# Refining a nanobody against a Ruminococcus SH3 domain-containing protein

The starting design is a nanobody that rests its three CDR loops and part of its framework against an SH3 domain-containing protein from Ruminococcus. Every structure and every effect on binding described here comes from computation, not experiment.

Target sequence: MLLKAYRLPDEVRQQACLPAYFTFEWVDKTLKVDYCTYLNLRSGPSTDYPILRSVPAVTETHIIAKCTENGWYRVIANGTVAYQCGYYFSNIQ

Starting nanobody: EVQLVESGGGVVQPGGSLRLSCAASGFTISTYYMYWYRQAAGIERELIASINKRGILYYVDSVKGRFTISRDNSENTMYLQMNSLRAEDTGLYYCAADSGENPVSGIDYWGQGTLVTVSS

Predicted structure:
Amino acid sequence: MLLKAYRLPDEVRQQACLPAYFTFEWVDKTLKVDYCTYLNLRSGPSTDYPILRSVPAVTETHIIAKCTENGWYRVIANGTVAYQCGYYFSNIQ
Amino acid sequence: EVQLVESGGGVVQPGGSLRLSCAASGFTISTYYMYWYRQAAGIERELIASINKRGILYYVDSVKGRFTISRDNSENTMYLQMNSLRAEDTGLYYCAADSGENPVSGIDYWGQGTLVTVSS
């Protein structure tokens, strides 16, 4: 039951399996990971996207956008753009 | 008890091919997100390919067009076909599984790894 390997349009993937269009509010702030021991870093803004790695609590994280549909953050982690659930962040101060 | 057992690693010349297998027991692979990670010496373990519950594939750019992830649900086994191997592909290859249920649980299960060495 694998999708064929030829290039599917992003719009088809959105409608059938995973949305490719998310609305983001641009943000430029640094927060810390909180309310968990580890927070998963993913390739997209939901648990439908693969885990790249996990980061421990108190990790300071540069937030560059917030998904308006589900509150996930687009972040920069070690120079890489990725996504984390926004619930698990608090102010550094 | 959950187990992930990798096999198929070995020594291969540049340009060669290998097929890795990950046999799963204790859970049904079609209900999990399945992953291949690799770890080269001195480098953090990195995701290289994944297949989610719906069969949607993900590859990092460095392996696109050379590696193919697949699974056989009747054998409860995942595969990684590696073609056009390069010296930088050398490393310990792990399969991994994640239920995808929440944002904080991490990878649920890891295999022991199988070593791939690409040397001239």

Numbering runs sequentially along each chain, not by an antibody scheme, and residues belong to the binder unless marked as the target's.

Tyr33, Tyr35, Tyr37, Leu47, Tyr58 and Asp98 gather around the target's Ser43 to Leu52 stretch, which is mostly loop. Tyr33, Tyr35 and Tyr37 hydrogen-bond to its backbone, and Tyr35 also lies against target Pro50 and Ile51. In CDR3, Pro103 nestles among target Trp72, Cys85 and Tyr88, Val104 meets target Cys36 and Tyr88, and the backbone hydrogen-bonds to target Asn40 and Arg42.

Each round mutates the best design so far, called the parent.

## Round 1: Ser50Gly + Arg54Ser + Gly106Val + Ile107Met

The predicted consequence of these mutations is greatly weakened binding. In the parent, Ser50, Arg54 and Ile107 only graze the target, while the Gly106 backbone hydrogen-bonds to target Asn40. A branched valine might distort that backbone, but the variant cannot be placed reliably, so the cause remains open.

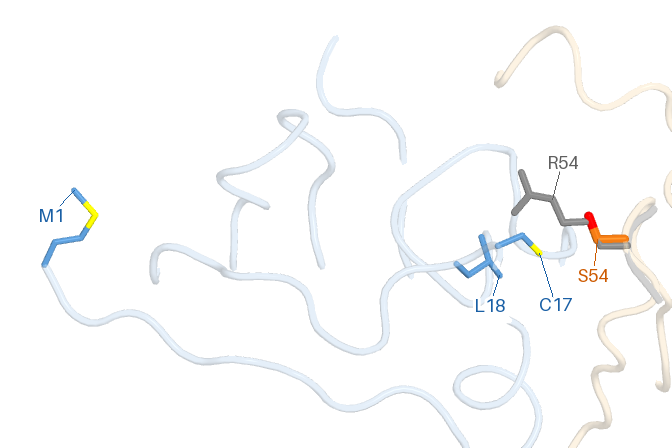
Arg54Ser near target Cys17 and Leu18, with the old side chain gray, the new one orange and target residues blue. Dashes in these pictures mark polar contacts in a single prediction; some don't hold up in repeat predictions, and the text doesn't count them.

## Round 2: Tyr58Phe + Asp98Val

This pair, placed in the parent, seems inconsequential for predicted binding. Phe58 keeps the contacts with target Ser43 and Pro50 and adds target Val12, suggesting that the hydroxyl is dispensable. Val98 largely withdraws from target Ile51, and small gains and losses occur elsewhere. The parent is retained.

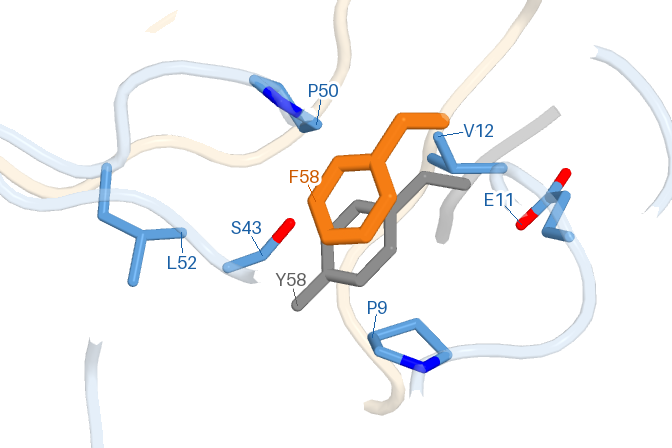
Tyr58Phe beside target Val12, Ser43, Pro50 and Leu52.

## Round 3: Tyr35Ile + Ser50Phe + Tyr58Gln + Pro103Ile

The modelled interaction of this variant loses strength against the parent. Aromatic rings that covered target Pro50 are removed, as is the proline lodged against target Trp72 and Tyr88. Without a dependable structure, the effects cannot be separated.

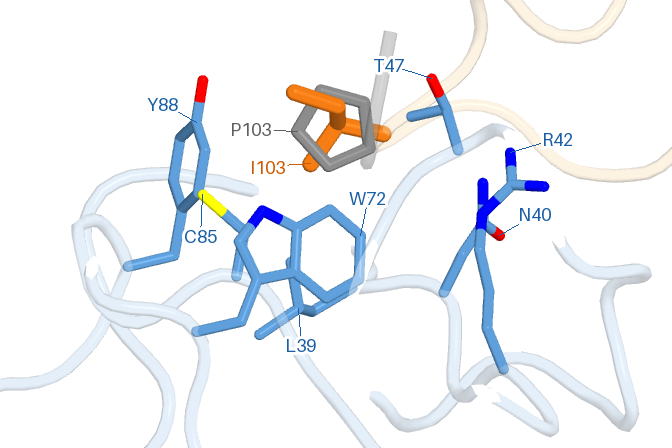
Pro103Ile among target Asn40, Trp72, Cys85 and Tyr88.

## Round 4: Tyr35Trp + Val104Phe

After these mutations, the binder is expected to show a large loss in affinity. Both enlarge side chains already in contact, Tyr35 with target Pro50 and Ile51, and Val104 with target Cys36 and Tyr88. Crowding is plausible, although the new arrangement is uncertain.

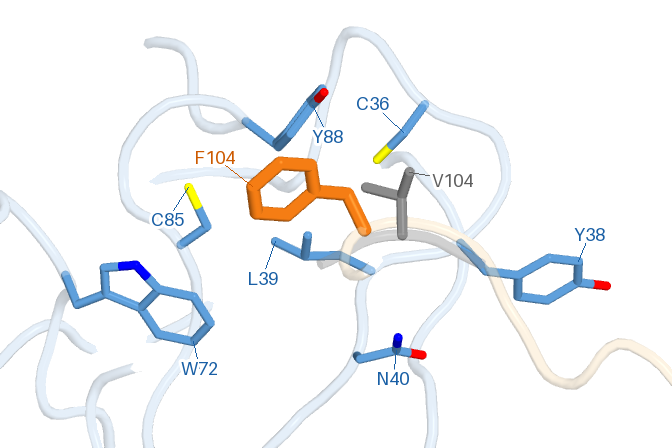
Val104Phe near target Cys36, Tyr38 and Tyr88.

## Round 5: Tyr35Gln + Ser50Arg

Our model suggests that this pair hinders recognition of the target. Glutamine can hydrogen-bond but lacks tyrosine's reach and flat ring, and arginine brings bulk and charge to a position beside nonpolar target Pro50. Either could matter, as no clear binding geometry emerges.

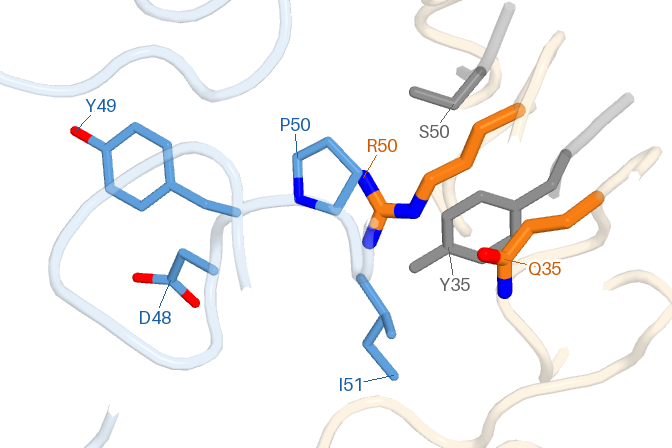
Ser50Arg and Tyr35Gln along target Asp48 to Ile51.

## Round 6: Gly100Ser + Pro103Asp

The computed consequence of this pair is weakened binding. Gly100 only brushes target Thr47 in the parent, whereas Pro103 occupies a largely nonpolar site. A carboxylate would probably be costly to bury there, though the variant's contacts are unresolved.

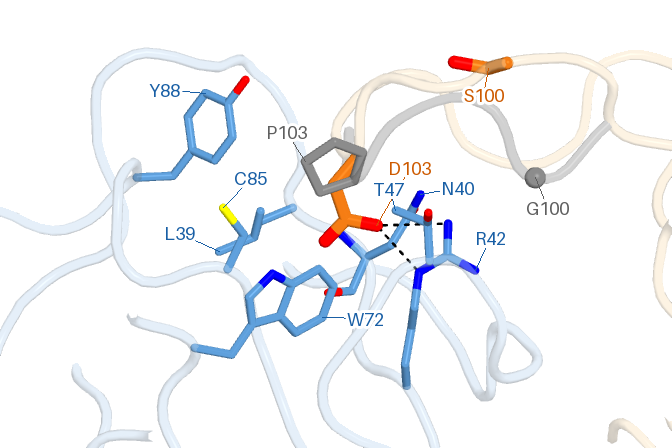
Pro103Asp and Gly100Ser with target Asn40, Thr47, Trp72 and Tyr88.

## Round 7: Thr31Ser + Pro103Val

These mutations appear unfavorable to binding in the model. The variant has no trustworthy placement, but Thr31 makes no lasting target contact in the parent, so suspicion falls on position 103. Valine is nonpolar too, which hints that proline's ring shape or backbone restraint matters.

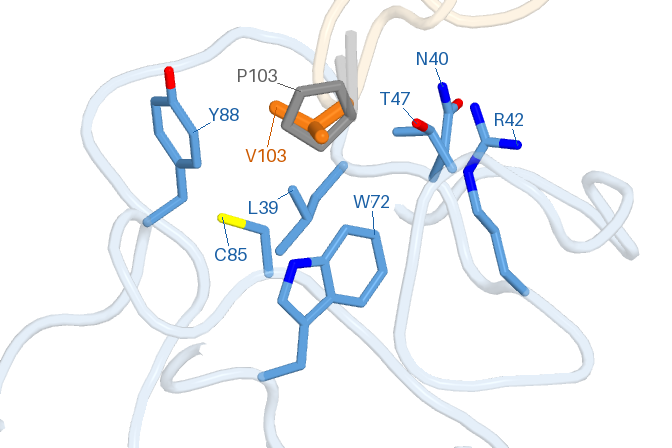
Pro103Val facing target Trp72, Cys85 and Tyr88.

## Round 8: Tyr35Phe + Arg54Asn + Ile56His + Asn102Asp

The predicted interaction of this variant is weaker than the parent's. Phe35 lacks the hydroxyl needed to bond to the backbone of target Ile51, and His56 puts a polar ring where isoleucine met target Leu18. Asn102 bonded to target Arg42 through its backbone, which aspartate shares. The new structure is too uncertain to identify a cause.

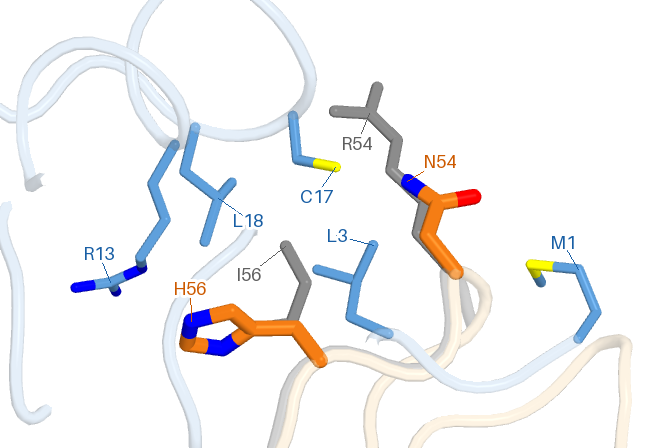
Ile56His and Arg54Asn near target Cys17 and Leu18, with the variant overlaid on the parent's pose.

## Round 9: Tyr35Ile + Pro103Gln

After this pair, the binder is predicted to lose affinity relative to the parent. Isoleucine cannot reproduce tyrosine's hydrogen bond to target Ile51, and glutamine replaces a compact ring with a flexible polar chain. Both contact patches may suffer, though the model settles on no reliable orientation.

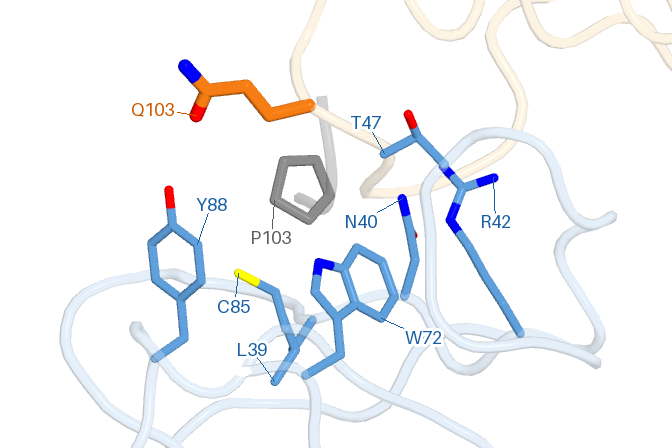
Pro103Gln near target Asn40, Trp72 and Tyr88, superimposed on the parent's pose.

## Round 10: Tyr33Lys + Pro103Ser

Our model suggests that these mutations impair recognition. In the parent, Tyr33 bonds to the backbone of target Thr47 and Asp48. Lysine could in principle pair with that aspartate, but the new contacts cannot be established. Serine probably offers the target's aromatic residues too little nonpolar surface.

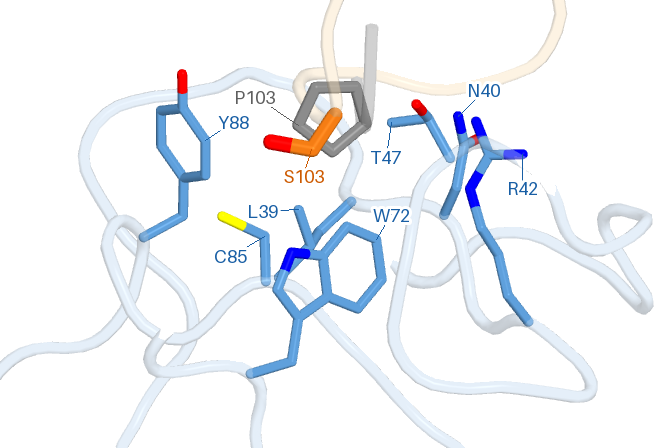
Pro103Ser beside target Trp72, Cys85 and Tyr88.

## Round 11: Asp98Tyr + Pro103Ile

The expected consequence of this pair is weaker binding. Tyrosine adds bulk where Asp98 met target Ile51, and isoleucine again displaces the proline. No firm structure results, but losses with such varied partners increasingly implicate position 103. The starting design remains the parent.

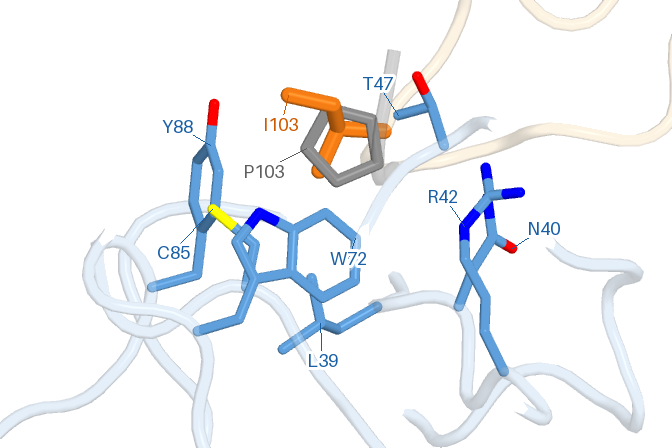
Pro103Ile with target Asn40, Arg42, Trp72 and Tyr88.

## Round 12: Ile56Thr + Asp98Glu + Glu101Asn + Val104Thr

Placed in the parent, this set seems favorable to predicted binding. Glu98, one methylene longer than aspartate, forms a salt bridge with target Arg42 while staying against target Ile51. Thr104, similar in shape to valine, keeps its contacts with target Cys36 and Tyr88. Thr56 meets target Gln15 instead of Leu18, and position 101 still has no stable partner.

The salt bridge is an attractive explanation, but no mutation is tested alone. All four are carried forward.

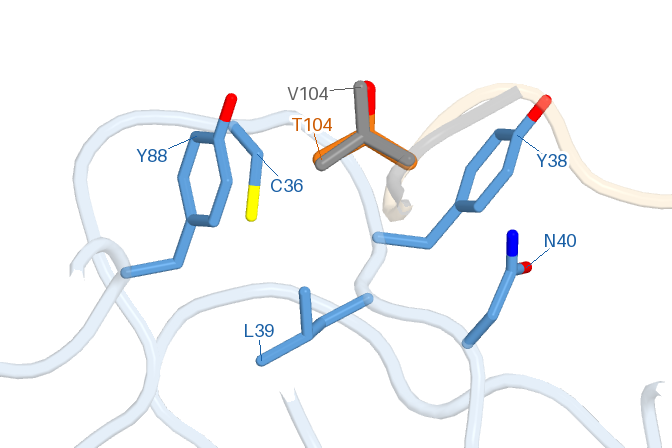
Val104Thr next to target Cys36, Tyr38 and Tyr88.

## Round 13: Tyr35Ile + Asn52Arg

The computed interaction of this variant loses much of the parent's strength. Asn52 lightly touches target Asp48, so arginine might seem a natural partner for it. Any such benefit may be outweighed by removing Tyr35, or arginine may itself fit poorly. The complex is too ill-defined to tell.

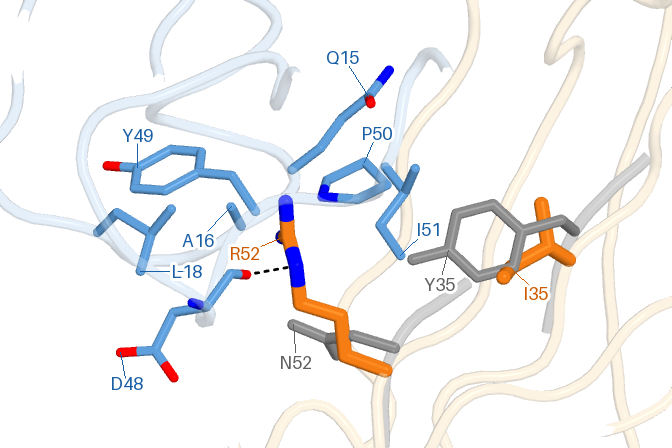
Asn52Arg and Tyr35Ile near target Asp48, Pro50 and Ile51.

## Round 14: Glu98Asp + Gly100Ser

After these mutations, the binder's expected affinity is about level with the parent's. Asp98 gives up the salt bridge to target Arg42, Ser100 loses glycine's backbone hydrogen bond to target Thr47, and Pro103 leaves target Trp72. The contacts do not explain the tie, which cautions against crediting round 12 to the salt bridge alone. The parent stays.

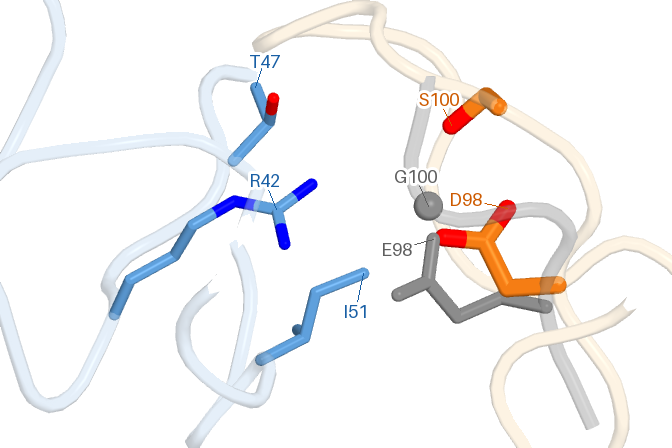
Glu98Asp and Gly100Ser with target Arg42, Thr47 and Ile51.

## Round 15: Tyr33Leu + Ser105Thr

Our model suggests that this pair enhances recognition of the target. Leu33 surrenders tyrosine's hydrogen bond to target Thr47 and only skims the loop, but CDR2 now engages. Ser50 rests on target Pro50, Asn52 bonds to the backbone of target Asp48, and Arg54 forms a salt bridge with that same aspartate. The smaller leucine may allow this closer approach.

In CDR3, a backbone hydrogen bond to target Asn40 passes from Gly106 to Thr105. Both mutations join the parent, their separate contributions unknown.

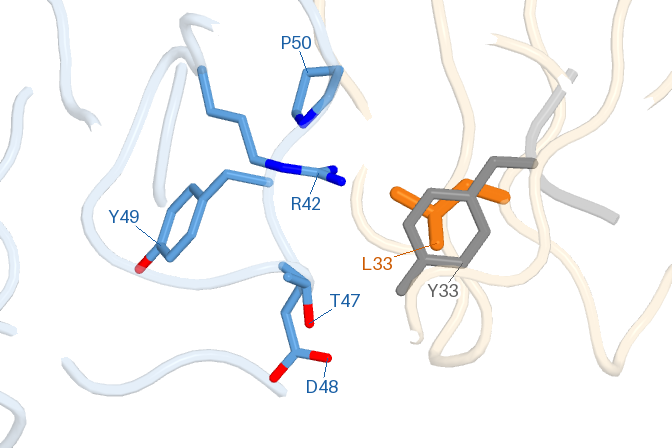
Tyr33Leu beside target Arg42 and Thr47 to Pro50.

## Round 16: Thr56Val + Glu98Ala

The predicted consequence of this pair is sharply weakened binding. Ala98 reaches neither Arg42 nor Ile51 of the target, and Val56 trades target Gln15 and Leu18 for target Ala16. Tyr35 and Gly100 also lose their hydrogen bonds to the target loop. Since valine and aspartate were tolerated at position 98 in earlier parents, this wider loosening may matter more than the salt bridge itself.

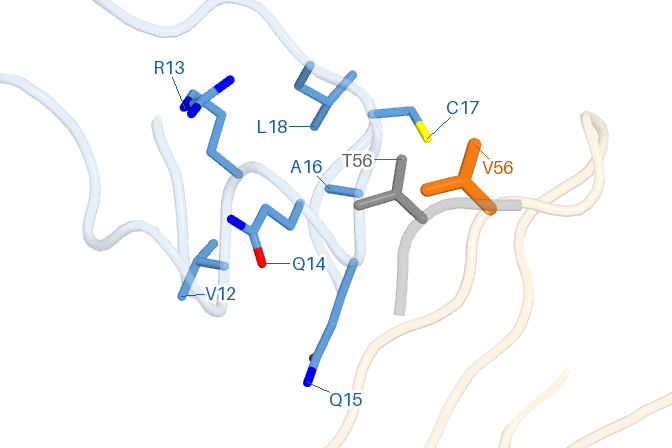
Thr56Val near target Gln15, Ala16 and Leu18.

## Round 17: Glu98Asp + Pro103Val

The modelled interaction of this variant falls below the parent's in strength. Asp98 keeps the salt bridge this time, though not the contact with target Ile51. Val103 preserves the hydrogen bonds to target Asn40 but loses target Thr47 and Trp72, suggesting again that proline fits this site better.

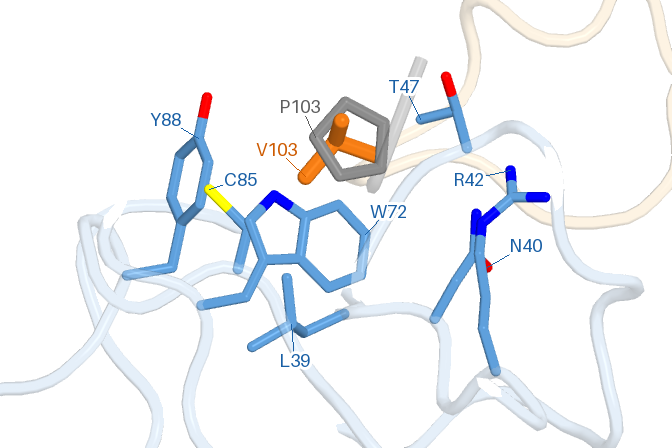
Pro103Val among target Asn40, Thr47, Trp72 and Tyr88.

## Round 18: Arg54Tyr + Thr104Trp

After these mutations, the binder shows a computed loss in affinity. Neutral Tyr54 cannot maintain the salt bridge with target Asp48. Trp104, despite its size, holds target Tyr88 but loses target Cys36, and Tyr37 no longer bonds to target Ile51. Either mutation could be responsible, and neither is kept.

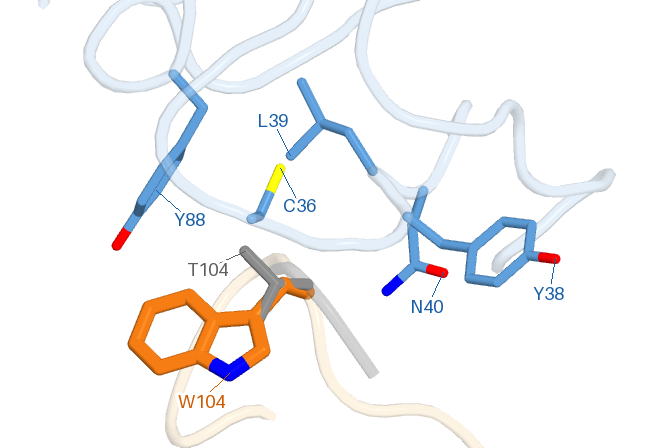
Thr104Trp beside target Cys36, Tyr38 and Tyr88.

## Round 19: Thr31Asn + Gly100Asn

This pair, placed in the parent, appears to favor predicted binding. Neither new asparagine makes a persistent contact, and position 100 loses its bond to target Thr47. However, neighboring Asn101 now hydrogen-bonds to that threonine's backbone and side chain, perhaps because replacing glycine reshapes CDR3. Leu33 also settles on target Pro50, and Asp61 no longer lies near the like-charged target Glu11. Both mutations are kept.

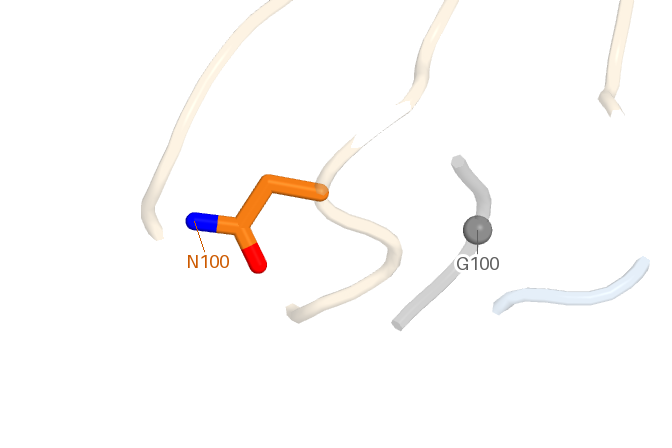
Gly100Asn, with the old binder overlaid on the new pose and no target residue near enough to draw.

## The resulting design

The best design is the round 19 variant, which carries Thr31Asn + Tyr33Leu + Ile56Thr + Asp98Glu + Gly100Asn + Glu101Asn + Val104Thr + Ser105Thr. It is predicted to bind far better than the starting design, with moderate confidence in the modelled interface.

Final sequence: EVQLVESGGGVVQPGGSLRLSCAASGFTISNYLMYWYRQAAGIERELIASINKRGTLYYVDSVKGRFTISRDNSENTMYLQMNSLRAEDTGLYYCAAESNNNPTTGIDYWGQGTLVTVSS

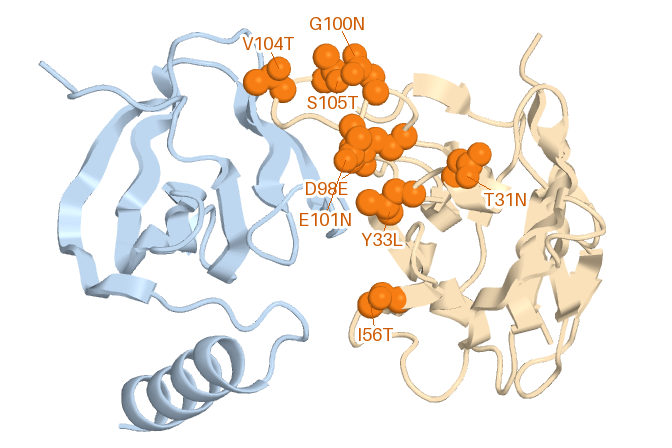
The final complex, with the target pale blue, the binder pale orange and side chains that differ from the start as orange spheres.

## What this target wants from a binder

The predictions favor keeping Tyr35, whose ring covers target Pro50 while its hydroxyl bonds to target Ile51, and Pro103, which meets target Cys85 and Tyr88 while its backbone bonds to target Asn40. Every variant replacing either fares worse, although each also carries other mutations.

Around them, the predictions favor an aromatic ring at 58, a small branched residue at 104, and polar partners for the target's exposed groups: Arg54 for target Asp48, Asn101 for target Thr47 and, less decisively, an acid at 98 for target Arg42. Leucine at 33, introduced with Thr105, accompanies closer CDR2 contact.

Changes to avoid, on the evidence of combined mutations, are large aromatics at 104, bulky residues at 50, valine in place of Gly106, and alanine at 98 together with valine at 56.